The starting design is a 73-residue minibinder modelled against a minor tail protein from Caudoviricetes.

Target: MGTSKQFSTTVPIEPDADIEAARWLARESFERTADNRGMKIHDYTETIVPAADIPPKMGEHLPLPIDAYVWYRFTAVGRVDDDLAAWFTAESQHRNEVNAHAKSV

Starting binder: SIEDILRRILRTLNRIVNVLDKIVDFLKRTGGSQKVIRILEKIIYELEAIMVFVRAELSRHKLKRMKQEQQHQ

Predicted complex (target, then binder):
């Protein structure tokens, strides 16, 4: 339960615009949020959301009609890094070895 | 920069929405006032519409900067 989290953001893109900037921003945001929680992002996907599925309110402040945009939904999954878990295990074993050595000396 | 300001605005709005979502979830689970729940959900909806605009603007400004960096060559 607490070992994974889904990240999602939806961005309207003008039909002639390159998606590269929006893609970069979504990944940066996901990585920052995941890093704050000790997670790494995985399973990054991009999907197009039909304008019919976008509530009209979401376009209230946009300069064009809601159906003039391509609506991209970016998603990713954050998971606890397996390497970090391995590090904690090794650290615990090292601590036990140091304590055992100190007693025999 | 305008990009940094928009990022800060977006981050702040997202935090506010997350807090409001948790409050709404709590009220629904505990049988809280339906009037209060509706008001909070309306506020969340308004904030989400603003966030959509901010994400669109942030993307536009980032793209503009990326193109300018290429032209600086």
């Amino acid at each position: 339960m607490g070992t994974s989290k889904q990240f999602s953001t939806t961005v309207p893109i003008e039909p002639d615009a390159d998606i590269e900037a929006a893609r970069w921003l979504a990944r940066e945001s996901f990585e920052r949020t995941a890093d704050n929680r000790g997670m790494k992002i995985h399973d990054y996907t991009e999907t197009i959301v039909p304008a019919a599925d976008i509530p009209p309110k979401m376009g209230e402040h946009l300069p064009l009609p809601i159906d003039a945009y391509v609506w991209y939904r970016f998603t990713a999954v954050g998971r606890v890094d397996d390497d970090l878990a391995a590090w904690f295990t090794a650290e615990s074993q090292h601590r036990n070895e140091v304590n055992a050595h100190a007693k025999s000396v | 920069s305008i990009e940094d300001i928009l990022r800060r605005i977006l981050r702040t709005l997202n935090r506010i929405v997350n807090v409001l979502d948790k409050i709404v979830d709590f009220l629904k689970r505990t049988g809280g006032s339906q009037k209060v729940i509706r008001i909070l959900e309306k506020i969340i909806y308004e904030l989400e519409a603003i966030m959509v605009f901010v994400r669109a603007e942030l993307s536009r400004h980032k793209l503009k900067r990326m193109k300018q960096e290429q032209q600086h060559q």

The binder's helix 2 makes most of the contacts, from target Lys57 and Met58 past Pro12 to the helix carrying Leu25. Helix 1 adds Arg7 and Arg11. All structures and binding changes here are computed, not measured.

Each step swaps binder residues in the parent, the best design so far, and swaps carry forward only where stated.

## Step 1: R7Q

Problem: Arg7 forms a salt bridge with target Glu28. The R7Q variant and the parent bind about equally: true or false?

Solution: False; predicted binding is worse. The binder shifts and Gln7 hydrogen-bonds to target Arg32, which alone may not repay the lost bridge.

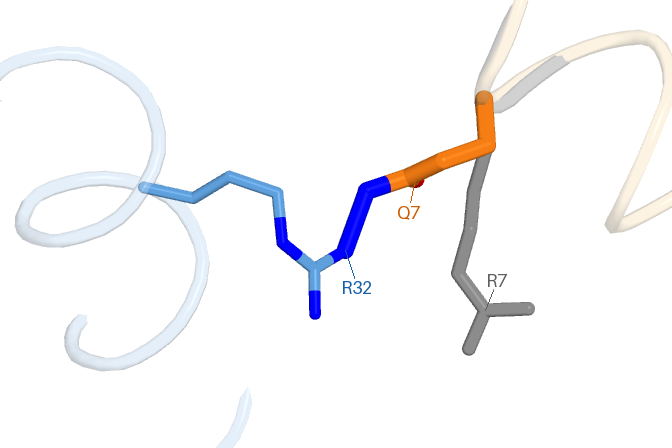
R7Q near target Arg32, with the parent overlaid on the new pose (old side chain gray, new orange, target blue). Dashes in these pictures mark polar contacts in a single prediction; the text follows the consensus of the predictions, so the two can differ.

## Step 2: A49Q, M66I

Problem: Ala49 touches target Lys57 and Met58; Met66 touches target Glu20 and Ala21. Would A49Q with M66I impair recognition?

Solution: Yes, predicted recognition is severely impaired, with no reliable placement. Glutamine may crowd alanine's space, though neither swap is isolated.

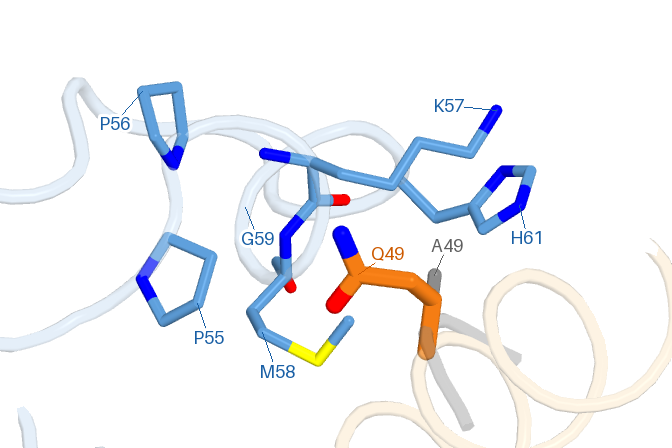
A49Q overlaid on the parent's pose, near target Lys57 and Met58.

## Step 3: E46Y, K62I

Problem: Glu46 pairs with target Lys57; Lys62 lies against target Ala21, Trp24 and Leu25. Would E46Y with K62I give a better binder?

Solution: No, a far worse one is predicted, its position uncertain. Losing a charge pair and lysine's reach may both contribute.

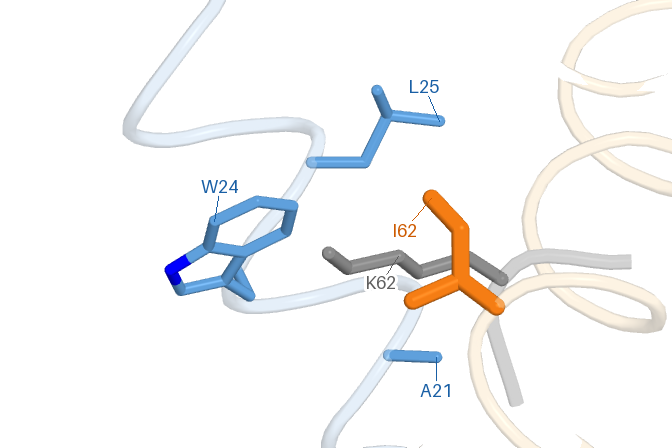
K62I beside target Ala21, Trp24 and Leu25.

## Step 4: E46Q, A49W, K62M

Problem: Glu46 and Ala49 meet target Lys57, and Lys62 meets target Trp24. Is binding gained or reduced with E46Q, A49W and K62M?

Solution: Greatly reduced, in a prediction that yields no dependable pose. Tryptophan's bulk is one plausible cause.

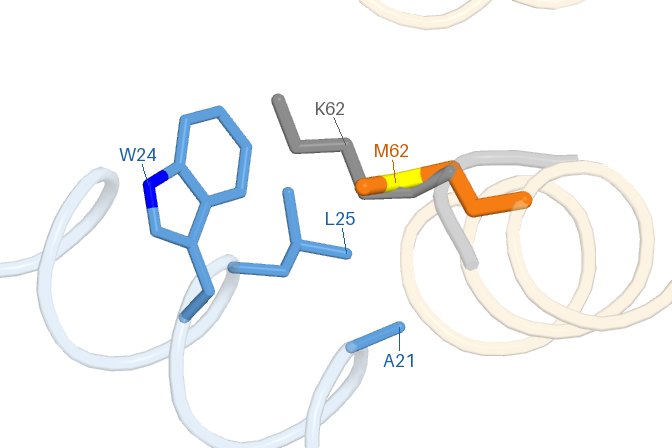
K62M beside target Ala21, Trp24 and Leu25.

## Step 5: R7H, A49S

Problem: Arg7 pairs with target Glu28; Ala49 rests on target Lys57 and Met58. Do R7H and A49S diminish binding?

Solution: Yes, predicted binding falls sharply. In a shifted pose, His7 touches target Arg32 and Ser49 hydrogen-bonds to target Lys57's backbone, apparently poor compensation for the lost bridge.

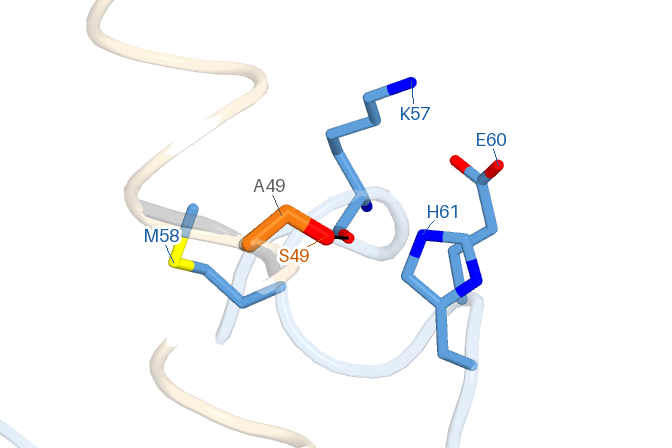
A49S near target Lys57 and Met58, with the parent overlaid on the new pose.

## Step 6: E3I, Y45D, S59F

Problem: Glu3 has no steady contact, Tyr45 covers target Pro55, Lys57 and Met58, and Ser59 touches target Ala22. E3I, Y45D and S59F leave binding about equal: true or false?

Solution: False; predicted binding is far worse, with no trustworthy pose. Aspartate may forfeit the ring's packing, and phenylalanine may be too large.

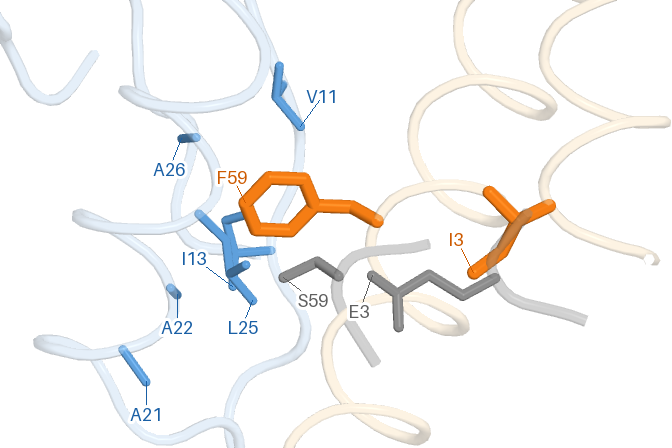
S59F and E3I, with target Ala22, Leu25 and Ala26.

## Step 7: R7G, E48K

Problem: Arg7 pairs with target Glu28, and Glu48 leans on target Met58. R7G with E48K would impair recognition. True?

Solution: True; predicted recognition drops steeply and placement becomes uncertain. Glycine may loosen the helix, while lysine may be repelled by the target's basic residues.

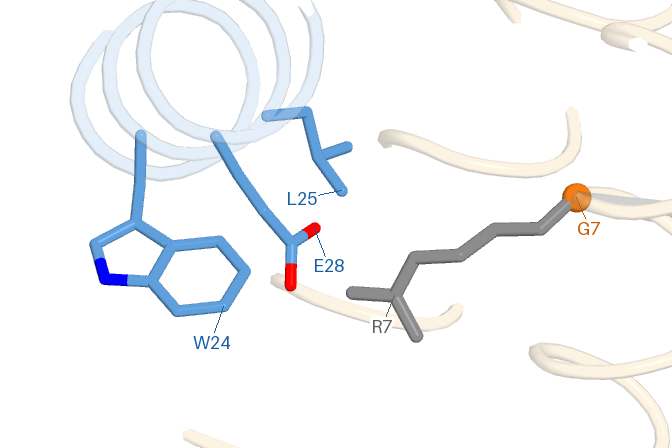
R7G overlaid on the parent's pose, near target Glu28.

## Step 8: R7H, V52W, L63I

Problem: Arg7 meets target Glu28, Val52 sits among target Pro12, Met58 and Trp71, and Leu63 touches target Asp18 and Ala21. Would ordering R7H, V52W and L63I give a better binder?

Solution: No, a far worse one is predicted, without a reliable pose. Tryptophan may overfill valine's site.

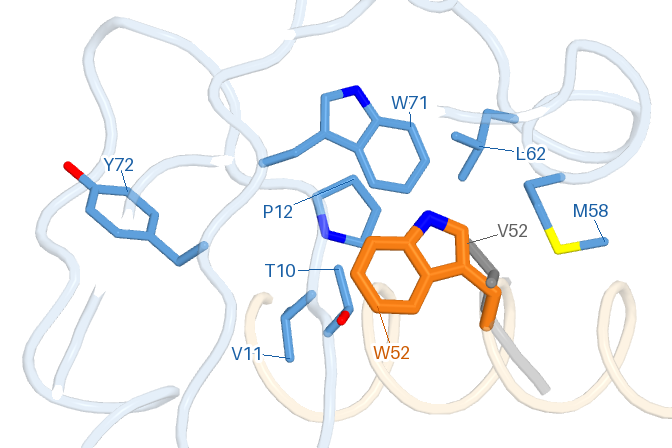
V52W overlaid on the parent's pose, among target Pro12, Met58 and Trp71.

## Step 9: R7Q, R11D, S59V

Problem: Arg7 pairs with target Glu28, Arg11 lies near the likewise positive target Arg32, and Ser59 touches target Ala22. Is binding gained or reduced with R7Q, R11D and S59V?

Solution: A gain is predicted, and this becomes the parent. The binder shifts: Gln7 touches target Arg32, Asp11 bridges to that arginine and hydrogen-bonds to target Asn36, and Val59 contacts target Ala22, Leu25 and Ala26. Since R7Q alone fares worse, the benefit probably comes from turning repulsion into attraction, added nonpolar packing, or both.

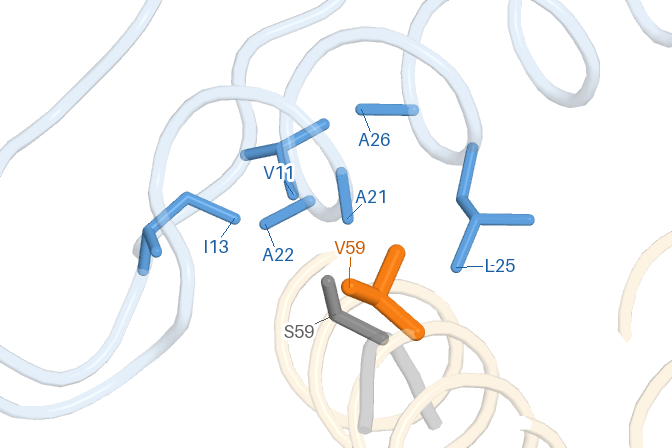
S59V beside target Ala22, Leu25 and Ala26.

## Step 10: K28E

Problem: Lys28, on helix 1, has no steady target contact. Does K28E diminish binding?

Solution: No, predicted binding is about the same, probably because the new glutamate also lacks a partner.

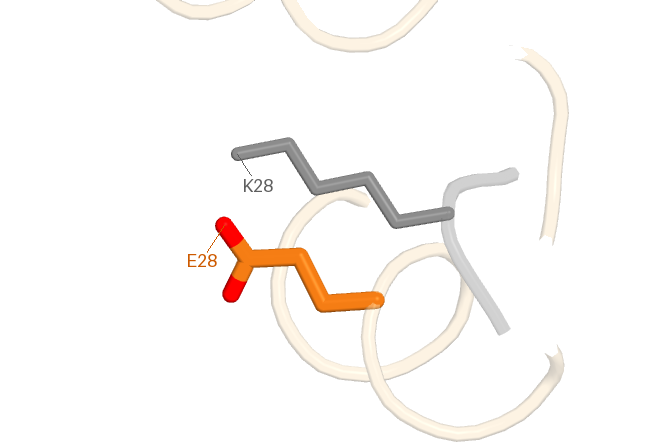
K28E, with no target residue close enough to draw.

## Step 11: N14H, K22Y

Problem: On helix 1, Asn14 hydrogen-bonds to target Thr33 and Arg37, while Lys22 has no steady partner. N14H with K22Y binds about as well as the parent: true or false?

Solution: False; predicted binding is far worse. The pose shifts and neither new residue holds a contact, suggesting that asparagine's hydrogen bonds matter.

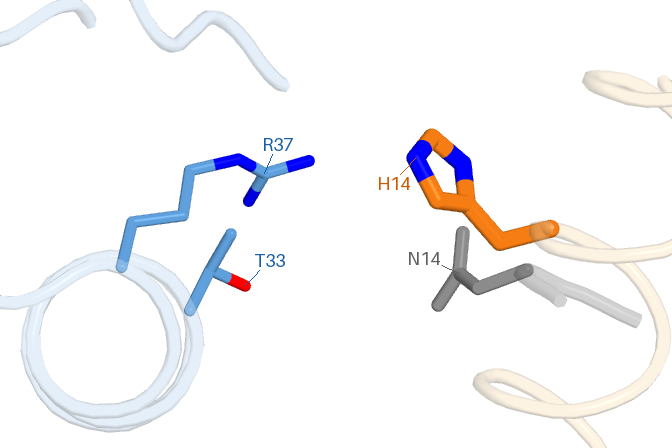
N14H beside target Thr33 and Arg37.

## Step 12: L10I, E46K

Problem: Leu10 grazes target Ser29; Glu46 pairs with target Lys57 but lies near target Glu60. L10I with E46K would impair recognition. True?

Solution: True, predicted recognition is impaired. Ile10 brushes target Ser29 and Thr33, and Lys46 finds no steady partner. The lost salt bridge probably outweighs any relief from repulsion.

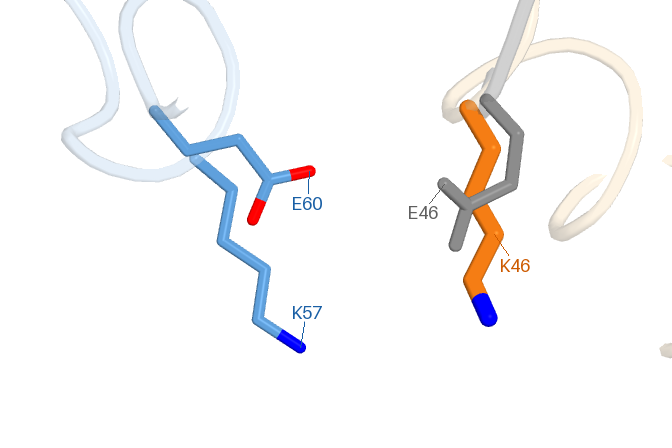
E46K near target Lys57 and Glu60.

## Step 13: R29Q, L63F

Problem: Arg29 touches target Ser92; Leu63 rests on target Ala21, Ala22 and Leu25. Would R29Q with L63F give a better binder?

Solution: No, a worse one is predicted. The binder shifts, Gln29 loses contact, and Phe63 meets target Asp18, perhaps fitting the nonpolar patch less well than leucine.

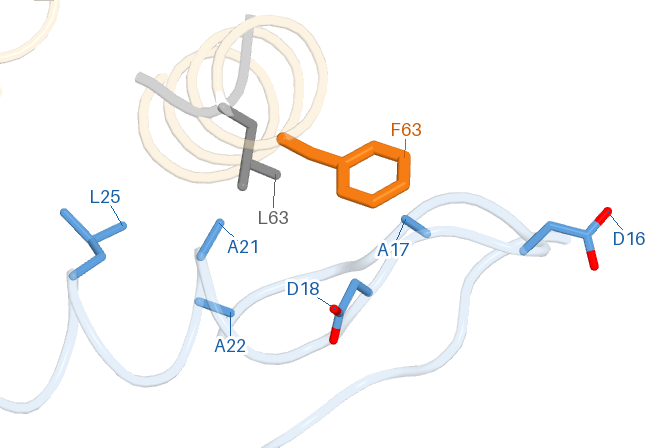
L63F near target Asp18, Ala21 and Leu25.

## Step 14: M51I

Problem: Met51, on helix 2, only grazes target Arg37. Is binding gained or reduced with M51I?

Solution: Gained in the prediction, so M51I is kept. Ile51 makes equally light contact, leaving no direct explanation. New helix 1 packing against target Asn36 and Arg37 may contribute.

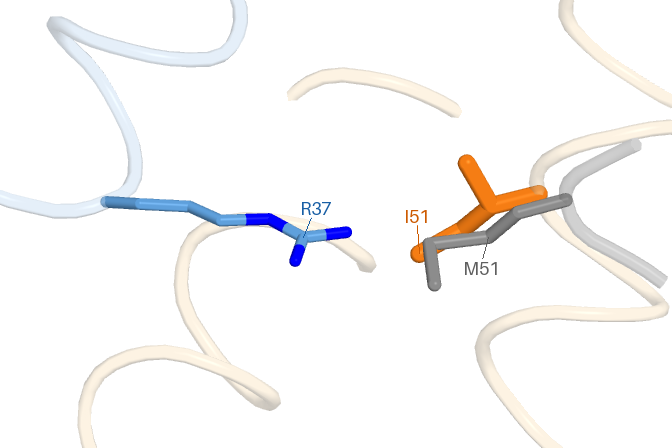
M51I beside target Arg37.

## Step 15: N18G, V59I

Problem: Asn18 touches target Arg37; Val59 touches target Ala22 and Leu25. Do N18G and V59I diminish binding?

Solution: No; predicted binding is enhanced, and both are kept. Gly18 scarcely meets target Arg37, Ile59 contacts target Leu25 and Ala26, and binder Asp25 gains a salt bridge to target Lys5. Isoleucine may fit better, or glycine may let helix 1 settle closer.

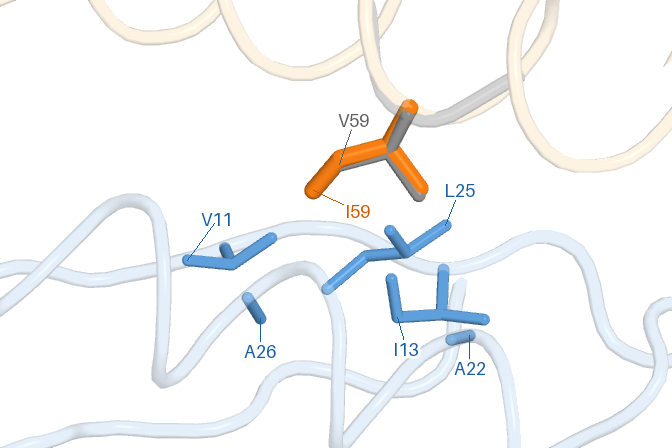
V59I beside target Leu25 and Ala26.

## Step 16: A49S, V52A

Problem: Ala49 contacts target Lys57 and Met58; Val52 contacts target Pro12 and Trp71. A49S with V52A leaves binding about equal: true or false?

Solution: False; predicted binding is worse. Ser49 keeps only target Lys57, and Ala52 touches only target Met58, suggesting thinner nonpolar packing.

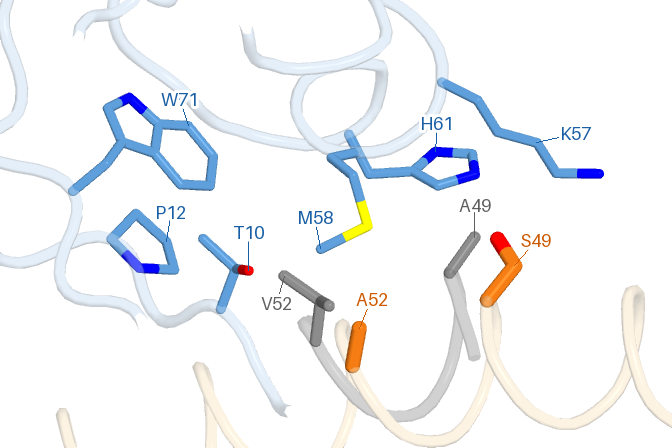
V52A and A49S near target Pro12, Lys57, Met58 and Trp71.

## Step 17: E46K, F53H, R55N

Problem: Glu46 pairs with target Lys57, Phe53 covers target His61 and Leu62, and Arg55 hydrogen-bonds to target Ser29 and Thr33. E46K, F53H and R55N would impair recognition. True?

Solution: True, predicted recognition suffers. Lys46 disengages, His53 retains only target His61, adding a backbone hydrogen bond, and Asn55 bonds only to target Ser29. Any of these losses could be responsible.

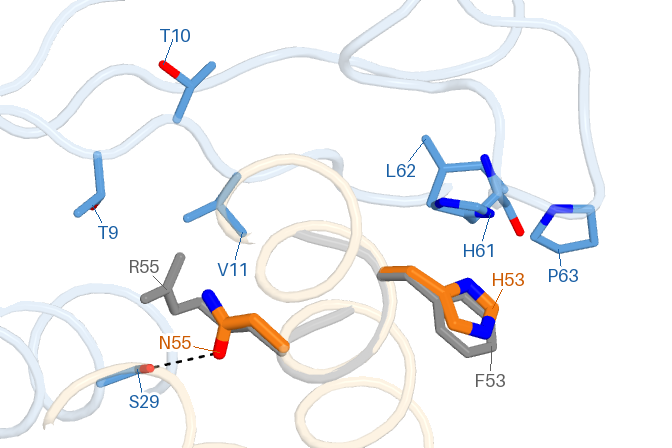
R55N and F53H near target Ser29, His61 and Leu62.

## Step 18: R15K, F53Y, Q68S

Problem: Arg15 hydrogen-bonds to target Asn36, Phe53 covers target His61 and Leu62, and Gln68 has no steady partner. Would R15K, F53Y and Q68S give a better binder?

Solution: No, a roughly equivalent one is predicted. Lys15 loses the hydrogen bond and Ser68 stays unengaged, but Lys15 and Tyr53 preserve the packing, which may suffice.

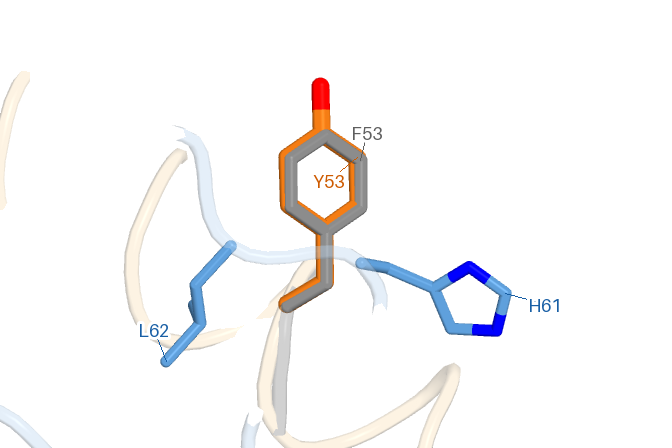
F53Y beside target His61 and Leu62.

## What the target favors

The best design is the step 15 variant, predicted to bind far better than the start, with a confidently modelled interface. It carries R7Q, R11D, N18G, M51I and S59I.

Final binder: SIEDILQRILDTLNRIVGVLDKIVDFLKRTGGSQKVIRILEKIIYELEAIIVFVRAELIRHKLKRMKQEQQHQ

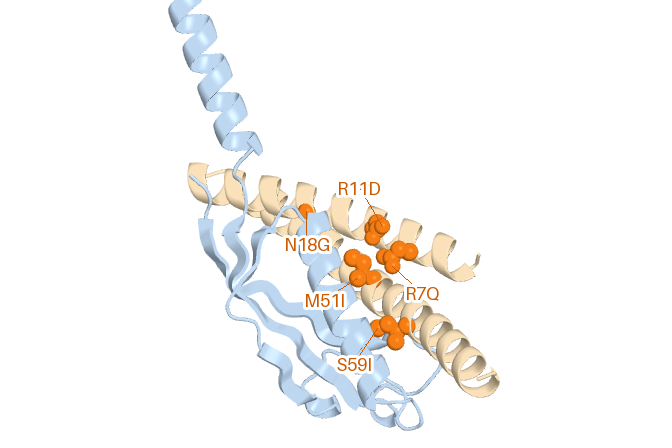
The final complex, target pale blue and binder pale orange, with side chains changed from the start as orange spheres.

On binder helix 2, the predictions favor nonpolar side chains sized to their sites: alanine at 49, valine at 52 against target Pro12 and Trp71, isoleucine at 51, and Ile59 and Leu63 around target Leu25. Aromatic rings suit 45 and 53, while Glu46 pairs with target Lys57 and Arg55 reaches target Ser29 and Thr33.

On helix 1, they favor an acid at 11 facing target Arg32, and asparagine at 14 bonding to target Thr33 and Arg37.

They disfavor variants with bulky residues at 49, aromatics at 52, 59 or 63, lysine at 46, or histidine at 14. Most of these preferences are inferred from combined swaps, so each position's share remains uncertain.